Interface mutations in a minibinder against a CGNR zinc finger protein

The target is a zinc finger CGNR domain-containing protein from Micrococcales.

Target sequence: MVFAPDTEMSIAAAVEIVNTARRRDGHDAMATTDDVTEFYTRWGYTARHDGDEAELAAMRDARDQIAHLWDVDRDTAAGVLNEMLARGGAVPYLTRHDDLDWHLHGTAPGAPLATVLLVETAMAMSDVVRSAEYDRLQRCEADDCDAVLVDLSRNRSRRFCDVNGCANRAHVAAYRARRAGSPVPRQGDVAP

Starting binder: DREFVRRELAKLLGILALLQAEHGDDENVRYMINYYMREFSFLEWRLRNSDDPEEKAEIKQEIVELVEKARAYLGRQREKKRRREGQ

Structure prediction before any mutation:
């Protein structure tokens, strides 16, 4: 792993919420209060979950704020992240539960879900800024895709999002282009 | 990978449903239910975002271990309940 597990988990959730607006079929996977509940449940949040239209609107606004991180450079991002932390009232504190030993929470108990998402994202992306790894924030390289990713591979080899099948489509297209454009030489026919 | 994830998720959801139904009045149990779900979602995300067969095998093993941890946790909650009721 490139970062600590809690950092990479927060990055994963941030990428996933941004990409709810980035589906090839135009479907917005954060359009209803049920969509918020699905995201909440999938990512196991313990934050306040009101389940109403105000929460949905706040989650959609948080999505837009997080998406902006892919539109700015490292130096600009630092100011954006500082504002997210300040607005969210980030107050790190230690807690534990049953089989989980002492660990950090970034927001006070009772904070709204969107606030928790923004603070956790800002804390995780602060690690990315501090480690000079901001170029891992990338857009999908597929021609007709606006989805985002954070490249967490050790060799920096990620090129495509994980929501639109773009890696598989590119692999299939490259395979077909090689077969259509150039016969594969027989073994021994064309030696370099 | 899709079929593997579907099978392991089904196991986990079954365990978490029992934890909720049998012990969901305990705030710590509700927190742990959410924790196991969050960890699973993260491991599944990592699996989708790995191209390395060795790393994928390690992630799959971590998923299996997470499900077993949740199963063990259910067992401990059932044992605690039996002890309280036997007094």
């Amino acid at each position: 792993m490139v970062f600590a597990p809690d950092t990479e988990m927060s990055i994963a959730a941030a990428v996933e919420i941004v990409n709810t607006a980035r589906r090839r079929d135009g479907h917005d996977a954060m359009a209803t209060t049920d969509d918020v509940t699905e995201f909440y449940t999938r990512w196991g949040y313990t934050a306040r979950h009101d389940g109403d239209e105000a929460e949905l609107a706040a989650m959609r606004d948080a999505r837009d704020q997080i998406a902006h991180l892919w539109d700015v450079d490292r130096d600009t991002a630092a100011g954006v992240l500082n504002e997210m932390l300040a607005r969210g009232g980030a107050v790190p504190y230690l807690t534990r539960h049953d089989d989980l030993d002492w660990h950090l929470h970034g927001t006070a108990p009772g904070a709204p879900l969107a606030t928790v998402l923004l603070v956790e994202t800002a804390m995780a992306m602060s690690d990315v800024v501090r480690s000079a790894e901001y170029d891992r924030l990338q857009r999908c390289e597929a021609d007709d895709c606006d989805a985002v990713l954070v490249d967490l591979s050790r060799n920096r080899s990620r090129r495509f999002c994980d929501v639109n099948g773009c890696a598989n489509r590119a692999h299939v297209a490259a395979y077909r282009a090689r077969r259509a454009g150039s016969p594969v030489p027989r073994q021994g026919d064309v030696a370099p | 990978d899709r079929e593997f994830v579907r099978r392991e998720l089904a196991k986990l959801l079954g365990i978490l449903a029992l934890l909720q139904a049998e012990h969901g009045d305990d705030e710590n149990v509700r927190y742990m239910i959410n924790y196991y779900m969050r960890e699973f979602s993260f491991l599944e995300w990592r699996l989708r975002n790995s191209d390395d067969p060795e790393e994928k095998a390690e992630i799959k093993q971590e998923i299996v271990e997470l499900v077993e941890k949740a199963r063990a946790y259910l067992g401990r909650q059932r044992e605690k309940k039996r002890r309280r009721e036997g007094q």

All structures here are predictions, and every binding outcome is computed from their interfaces rather than measured.

Step 1. The binder's tyrosine 31 goes to glutamine, arginine 38 to histidine and phenylalanine 42 to valine. Tyr31 hydrogen-bonds to target His103 and His105, Arg38 to the Gly44 backbone, and Phe42 rests on target Met1, Glu8 and Met9. Predicted binding is greatly reduced. No reliable pose emerges, possibly because three anchoring side chains shrink at once.

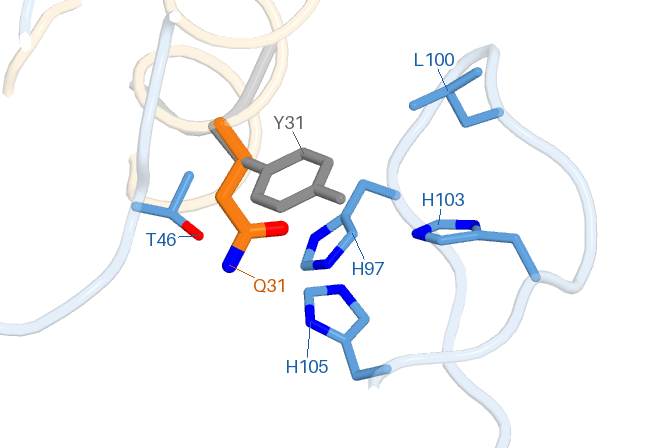
Tyrosine 31 (gray) to glutamine (orange), with target Thr46, His97, His103 and His105 in blue. Only one of the repeated predictions is pictured each time, with dashes for its possible hydrogen bonds; the description keeps to bonds found in a majority of the models.

Step 2. Methionine 37 changes to glutamate, arginine 38 to methionine and arginine 46 to tyrosine. On the target, Met37 touches Arg42, Arg38 lies against Met9, Trp43 and Gly44, and Arg46 meets Met1. The variant ranks far lower than the start. Its placement is uncertain, but methionine's inability to replace the Arg38 hydrogen bond may contribute.

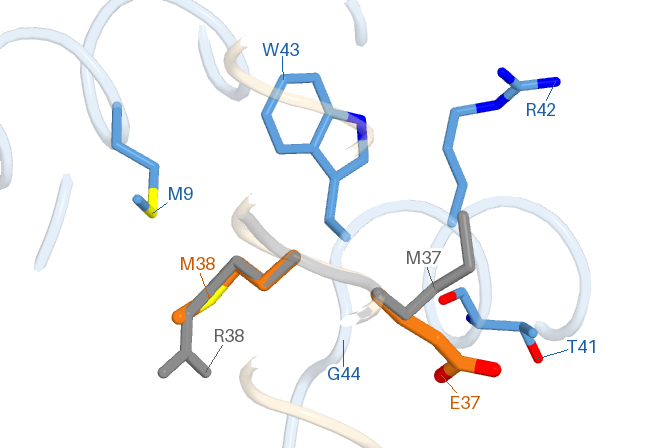
Arginine 38 to methionine and methionine 37 to glutamate, with target Met9, Arg42 and Trp43.

Step 3. The mutations are asparagine 28 to aspartate and asparagine 49 to glutamine. Asn28 touches target Asp98, while Asn49 hydrogen-bonds to target Arg158 and Asp162. Predicted binding is essentially unchanged, so the start stays. Gln49 keeps both partners. Asp28 gains a hydrogen bond to target His97, perhaps offset by repulsion from Asp98.

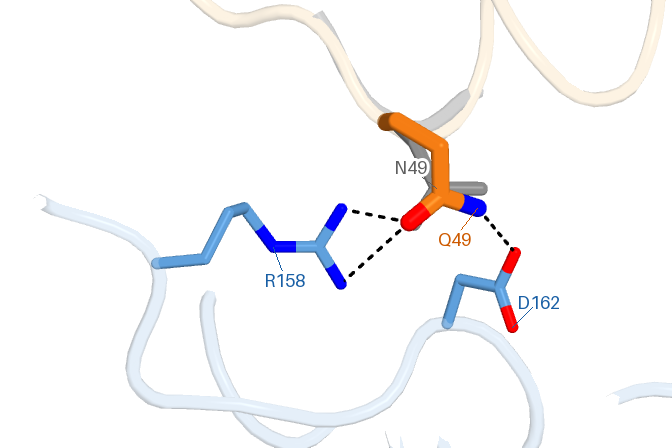
Asparagine 49 to glutamine, with target Arg158 and Asp162.

Step 4. Tyrosine 35 goes to valine, phenylalanine 42 to methionine and tyrosine 73 to glutamate. On the target, Tyr35 covers Leu100, Phe42 covers Met1, Glu8 and Met9, and Tyr73 hydrogen-bonds to Asp98. The set is expected to reduce affinity. Val35 leaves Leu100, Met42 misses Met1 and Glu73 finds no lasting partner, so thinner packing is a likely cause.

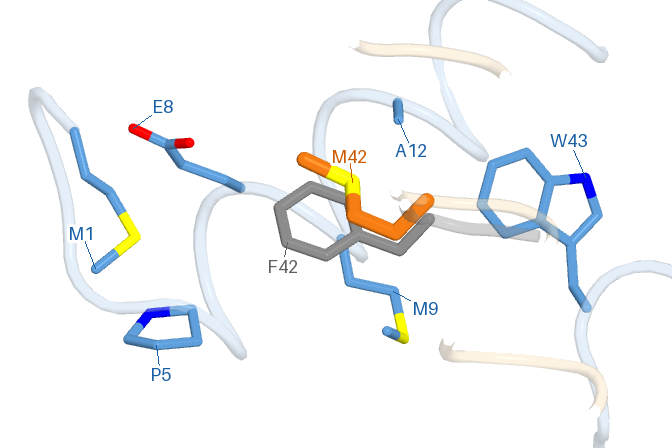
Phenylalanine 42 to methionine, with target Met1, Glu8 and Met9.

Step 5. Serine 41 changes to glutamate, phenylalanine 42 to tryptophan and aspartate 51 to tyrosine. Ser41 hydrogen-bonds to the target's Arg42 backbone, Phe42 sits by target Met9, and Asp51 forms a salt bridge with target Arg158. This is predicted to weaken binding sharply. No dependable complex results; larger side chains at 41 and 42 may crowd the interface.

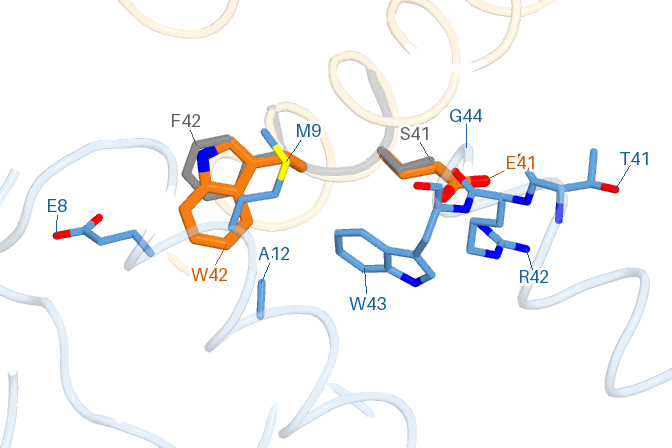
Phenylalanine 42 to tryptophan and serine 41 to glutamate, with target Met9, Arg42 and Trp43.

Step 6. Valine 29 goes to isoleucine and tyrosine 31 to asparagine. Val29 only grazes target Asp98, whereas Tyr31 spans target Thr46, His97, Leu100, His103 and His105. The pair ranks about level with the start and is not kept. Ile29 remains peripheral, and Asn31 contacts only His97, with a hydrogen bond, suggesting that the ring is dispensable.

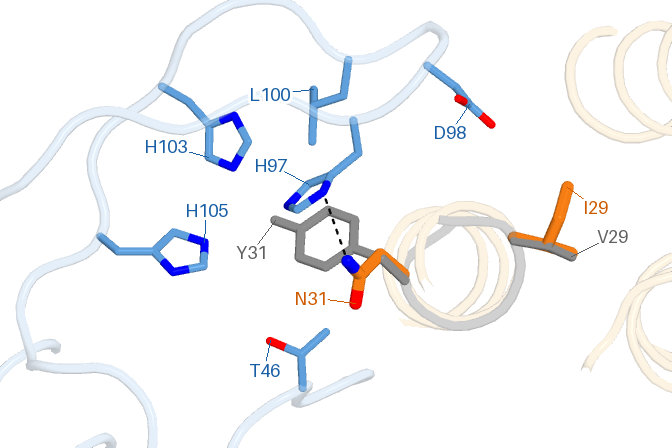
Tyrosine 31 to asparagine and valine 29 to isoleucine, with target His97, Asp98 and His103.

Step 7. Methionine 37 changes to aspartate, phenylalanine 42 to tyrosine and tyrosine 73 to tryptophan. The originals lie against target Arg42, the Met9 patch, and Asp98 and Asp99, respectively. Predicted binding is much reduced. With no trustworthy pose, one guess is that the added hydroxyl at 42 suits the target's nonpolar methionines poorly.

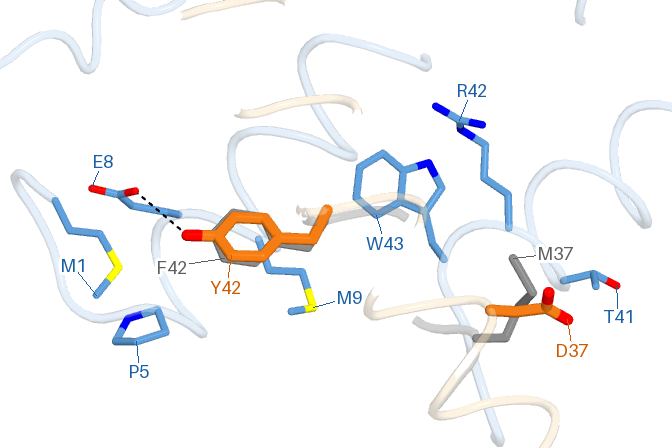
Phenylalanine 42 to tyrosine and methionine 37 to aspartate, with target Met1, Met9 and Arg42.

Step 8. The mutations are glutamate 39 to glutamine, tyrosine 73 to glutamate and arginine 76 to lysine. Glu39 brushes target Met9; from the third helix, Tyr73 hydrogen-bonds to target Asp98 and Arg76 pairs with Asp99. Expected affinity hardly moves, and the start stays. Gln39 remains marginal and Lys76 preserves the salt bridge. Glu73 loses the hydrogen bond and brings a like charge near Asp99, so this edge appears forgiving.

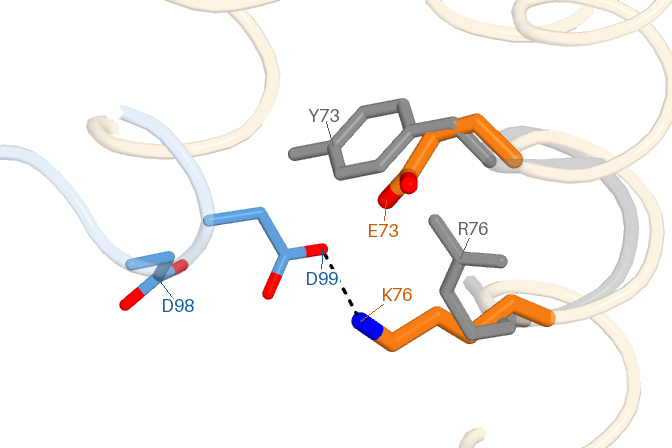
Tyrosine 73 to glutamate and arginine 76 to lysine, with target Asp98 and Asp99.

Step 9. Phenylalanine 42 goes to glutamine, asparagine 49 to glycine and serine 50 to glutamate. On the target, Phe42 contacts the Met9 patch, Asn49 holds Arg158 and Asp162, and Ser50 scarcely reaches Arg158. The design ranks far lower. It cannot be placed with confidence, plausibly because it gives up both a hydrophobic ring and a hydrogen-bonding side chain.

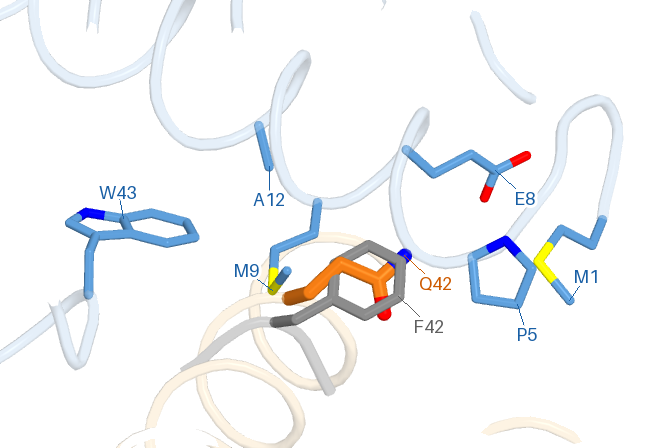
Phenylalanine 42 to glutamine, with target Met1, Glu8 and Met9.

Step 10. Tyrosine 35 changes to valine and serine 41 to threonine. Tyr35 leans on target Leu100, and Ser41 on target Arg42 and Trp43. Predicted binding is improved, making this the best design so far. Both new residues keep those contacts, while binder Arg38 gains a hydrogen bond to the Trp43 backbone and Met32 reaches target Asp99. Threonine may fit more snugly by adding a methyl while keeping the hydroxyl, though neither mutation is tested alone.

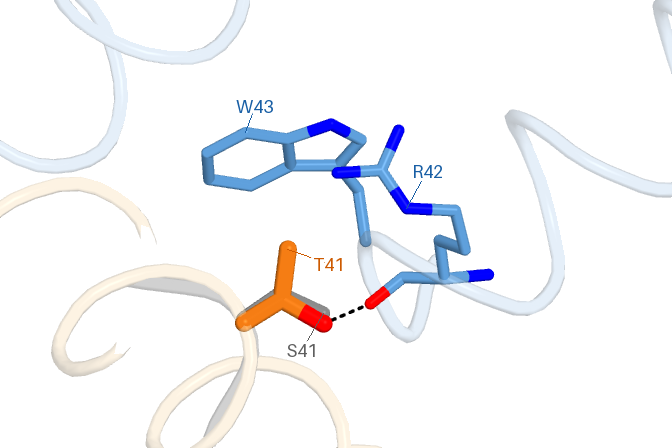
Serine 41 to threonine, with target Arg42 and Trp43.

Step 11. Tyrosine 31 goes to phenylalanine and threonine 41 to arginine. Tyr31 hydrogen-bonds to target His103 and His105, and Thr41 to the target's Arg42 backbone. The pair is expected to reduce affinity severely. No clear pose remains. Since position 31 tolerates losing those bonds in step 6, the likelier cause is a long, positive side chain beside target Arg42.

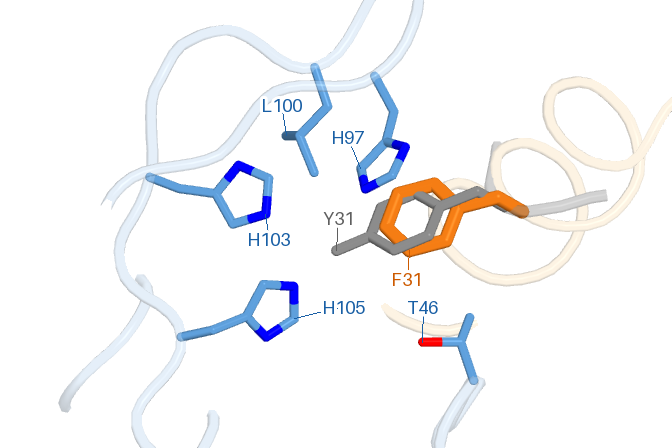
Tyrosine 31 to phenylalanine, with target His97, His103 and His105.

Step 12. Leucine 13 changes to lysine, valine 35 to asparagine and asparagine 49 to glutamine. Leu13, in the first helix, has no stable target contact; Val35 touches target Leu100, and Asn49 bonds to target Arg158 and Asp162. The variant ranks higher, and all three mutations carry forward. Lys13 stays off the interface, Asn35 and Gln49 retain their partners, and binder Trp45 adds target Val15. Gln49 brings no evident gain in step 3, and the contacts do not clearly explain this one.

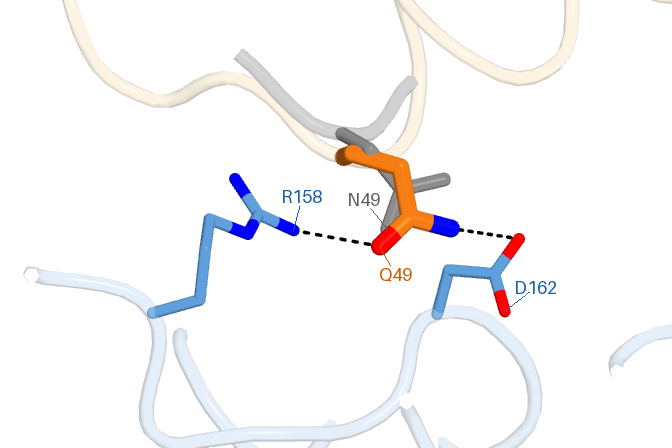
Asparagine 49 to glutamine, beside target Arg158 and Asp162.

Step 13. Arginine 38 goes to glutamate, threonine 41 to tryptophan and arginine 76 to alanine. Arg38 and Arg76 form salt bridges with target Glu120 and Asp99, respectively, and Thr41 fits against target Arg42 and Trp43. These mutations are predicted to weaken binding greatly. The pose is unresolved; charge reversal near Glu120 and bulk at 41 are both plausible causes.

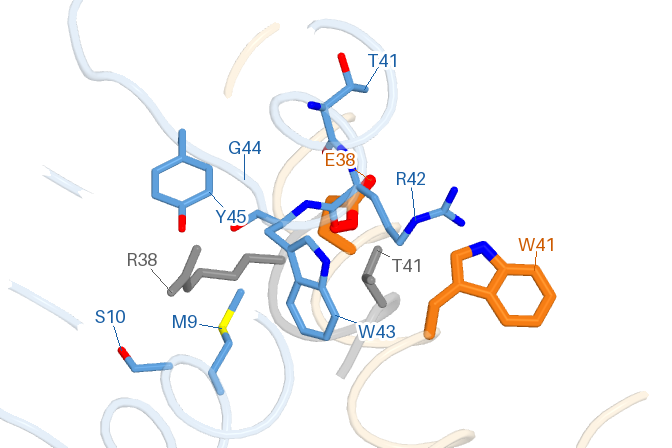
Arginine 38 to glutamate and threonine 41 to tryptophan, with target Met9, Arg42 and Trp43.

Step 14. The mutations are valine 29 to asparagine, glutamine 49 to methionine and arginine 76 to alanine. On the target, Val29 skims Asp98, Gln49 bonds to Arg158 and Asp162, and Arg76 pairs with Asp99. Predicted binding is about the same, so the step 12 design stays. Asn29 remains marginal and Ala76 loses the bridge. Met49 packing against target Leu149, Arg158 and Asp162 may compensate, as may a new salt bridge from binder Glu55 to Arg158.

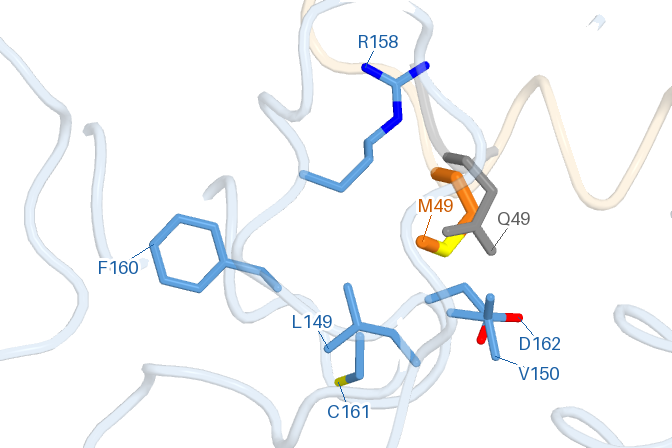
Glutamine 49 to methionine, with target Leu149, Arg158 and Asp162.

Step 15. Arginine 38 changes to tryptophan and phenylalanine 42 to leucine. Arg38 bonds to the target's Trp43 backbone and Glu120, while Phe42 covers target Met1, Glu8, Met9 and Ala12. The result ranks far lower than the best design so far. Trp38 lies against target Pro5, Met9 and Trp43 without either polar bond, and Leu42 misses Met1 and Ala12. The new packing apparently cannot repay these losses.

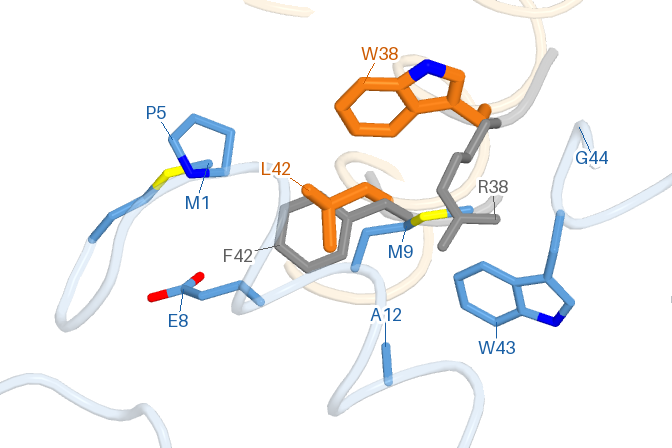
Arginine 38 to tryptophan and phenylalanine 42 to leucine, with target Pro5, Met9 and Trp43.

Step 16. Leucine 12 goes to asparagine, valine 29 to alanine and asparagine 34 to proline. Leu12 lacks a steady target partner, Val29 grazes target Asp98, and Asn34 rests on target Gly44 and Thr46. The set is expected to enhance affinity and is kept. Contacts at all three positions look unchanged, but binder Asn28 now touches target His97 and hydrogen-bonds to Asp98. Proline might subtly reshape the second helix, though the cause is not isolated.

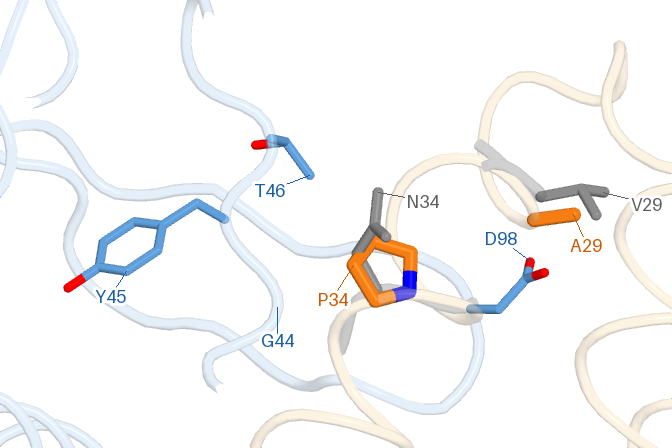
Asparagine 34 to proline and valine 29 to alanine, with target Gly44, Thr46 and Asp98.

The best design overall combines steps 10, 12 and 16, carrying Asn12, Lys13, Ala29, Pro34, Asn35, Thr41 and Gln49. It ranks far higher than the start, and its interface is confidently predicted.

Final binder: DREFVRRELAKNKGILALLQAEHGDDENARYMIPNYMREFTFLEWRLRQSDDPEEKAEIKQEIVELVEKARAYLGRQREKKRRREGQ

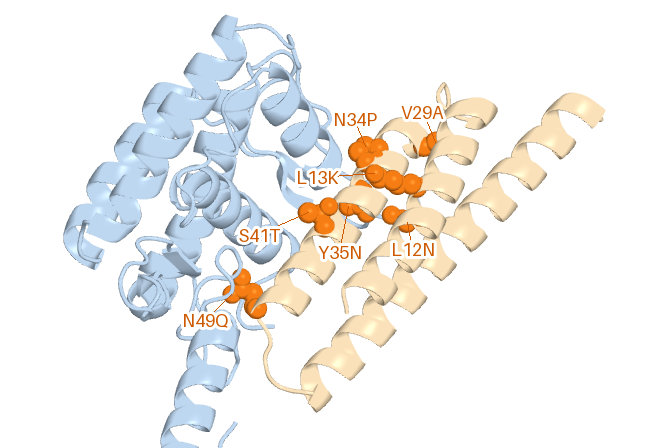
The final complex, with the target pale blue, the binder pale orange and side chains that differ from the start as orange spheres.

The predictions favor an interface centered on the binder's second helix. Position 38 suits arginine, which reaches target Glu120 and the Trp43 backbone. Position 41 suits a small hydroxyl side chain against target Arg42 and Trp43, and position 42 suits phenylalanine over target Met1, Glu8, Met9 and Ala12. Binder Trp45, never mutated, covers target Ala12, Val15 and Leu152.

The edges allow more variety in these models: tyrosine or asparagine at 31, valine or asparagine at 35 beside target Leu100, proline at 34, and an amide or methionine at 49 beside target Arg158 and Asp162. The polar bonds from positions 73 and 76 each appear optional. The predictions disfavor replacing binder Arg38 or Phe42, placing bulk or charge at 41, and possibly putting an acid at 37, although each of these is tested only alongside other mutations.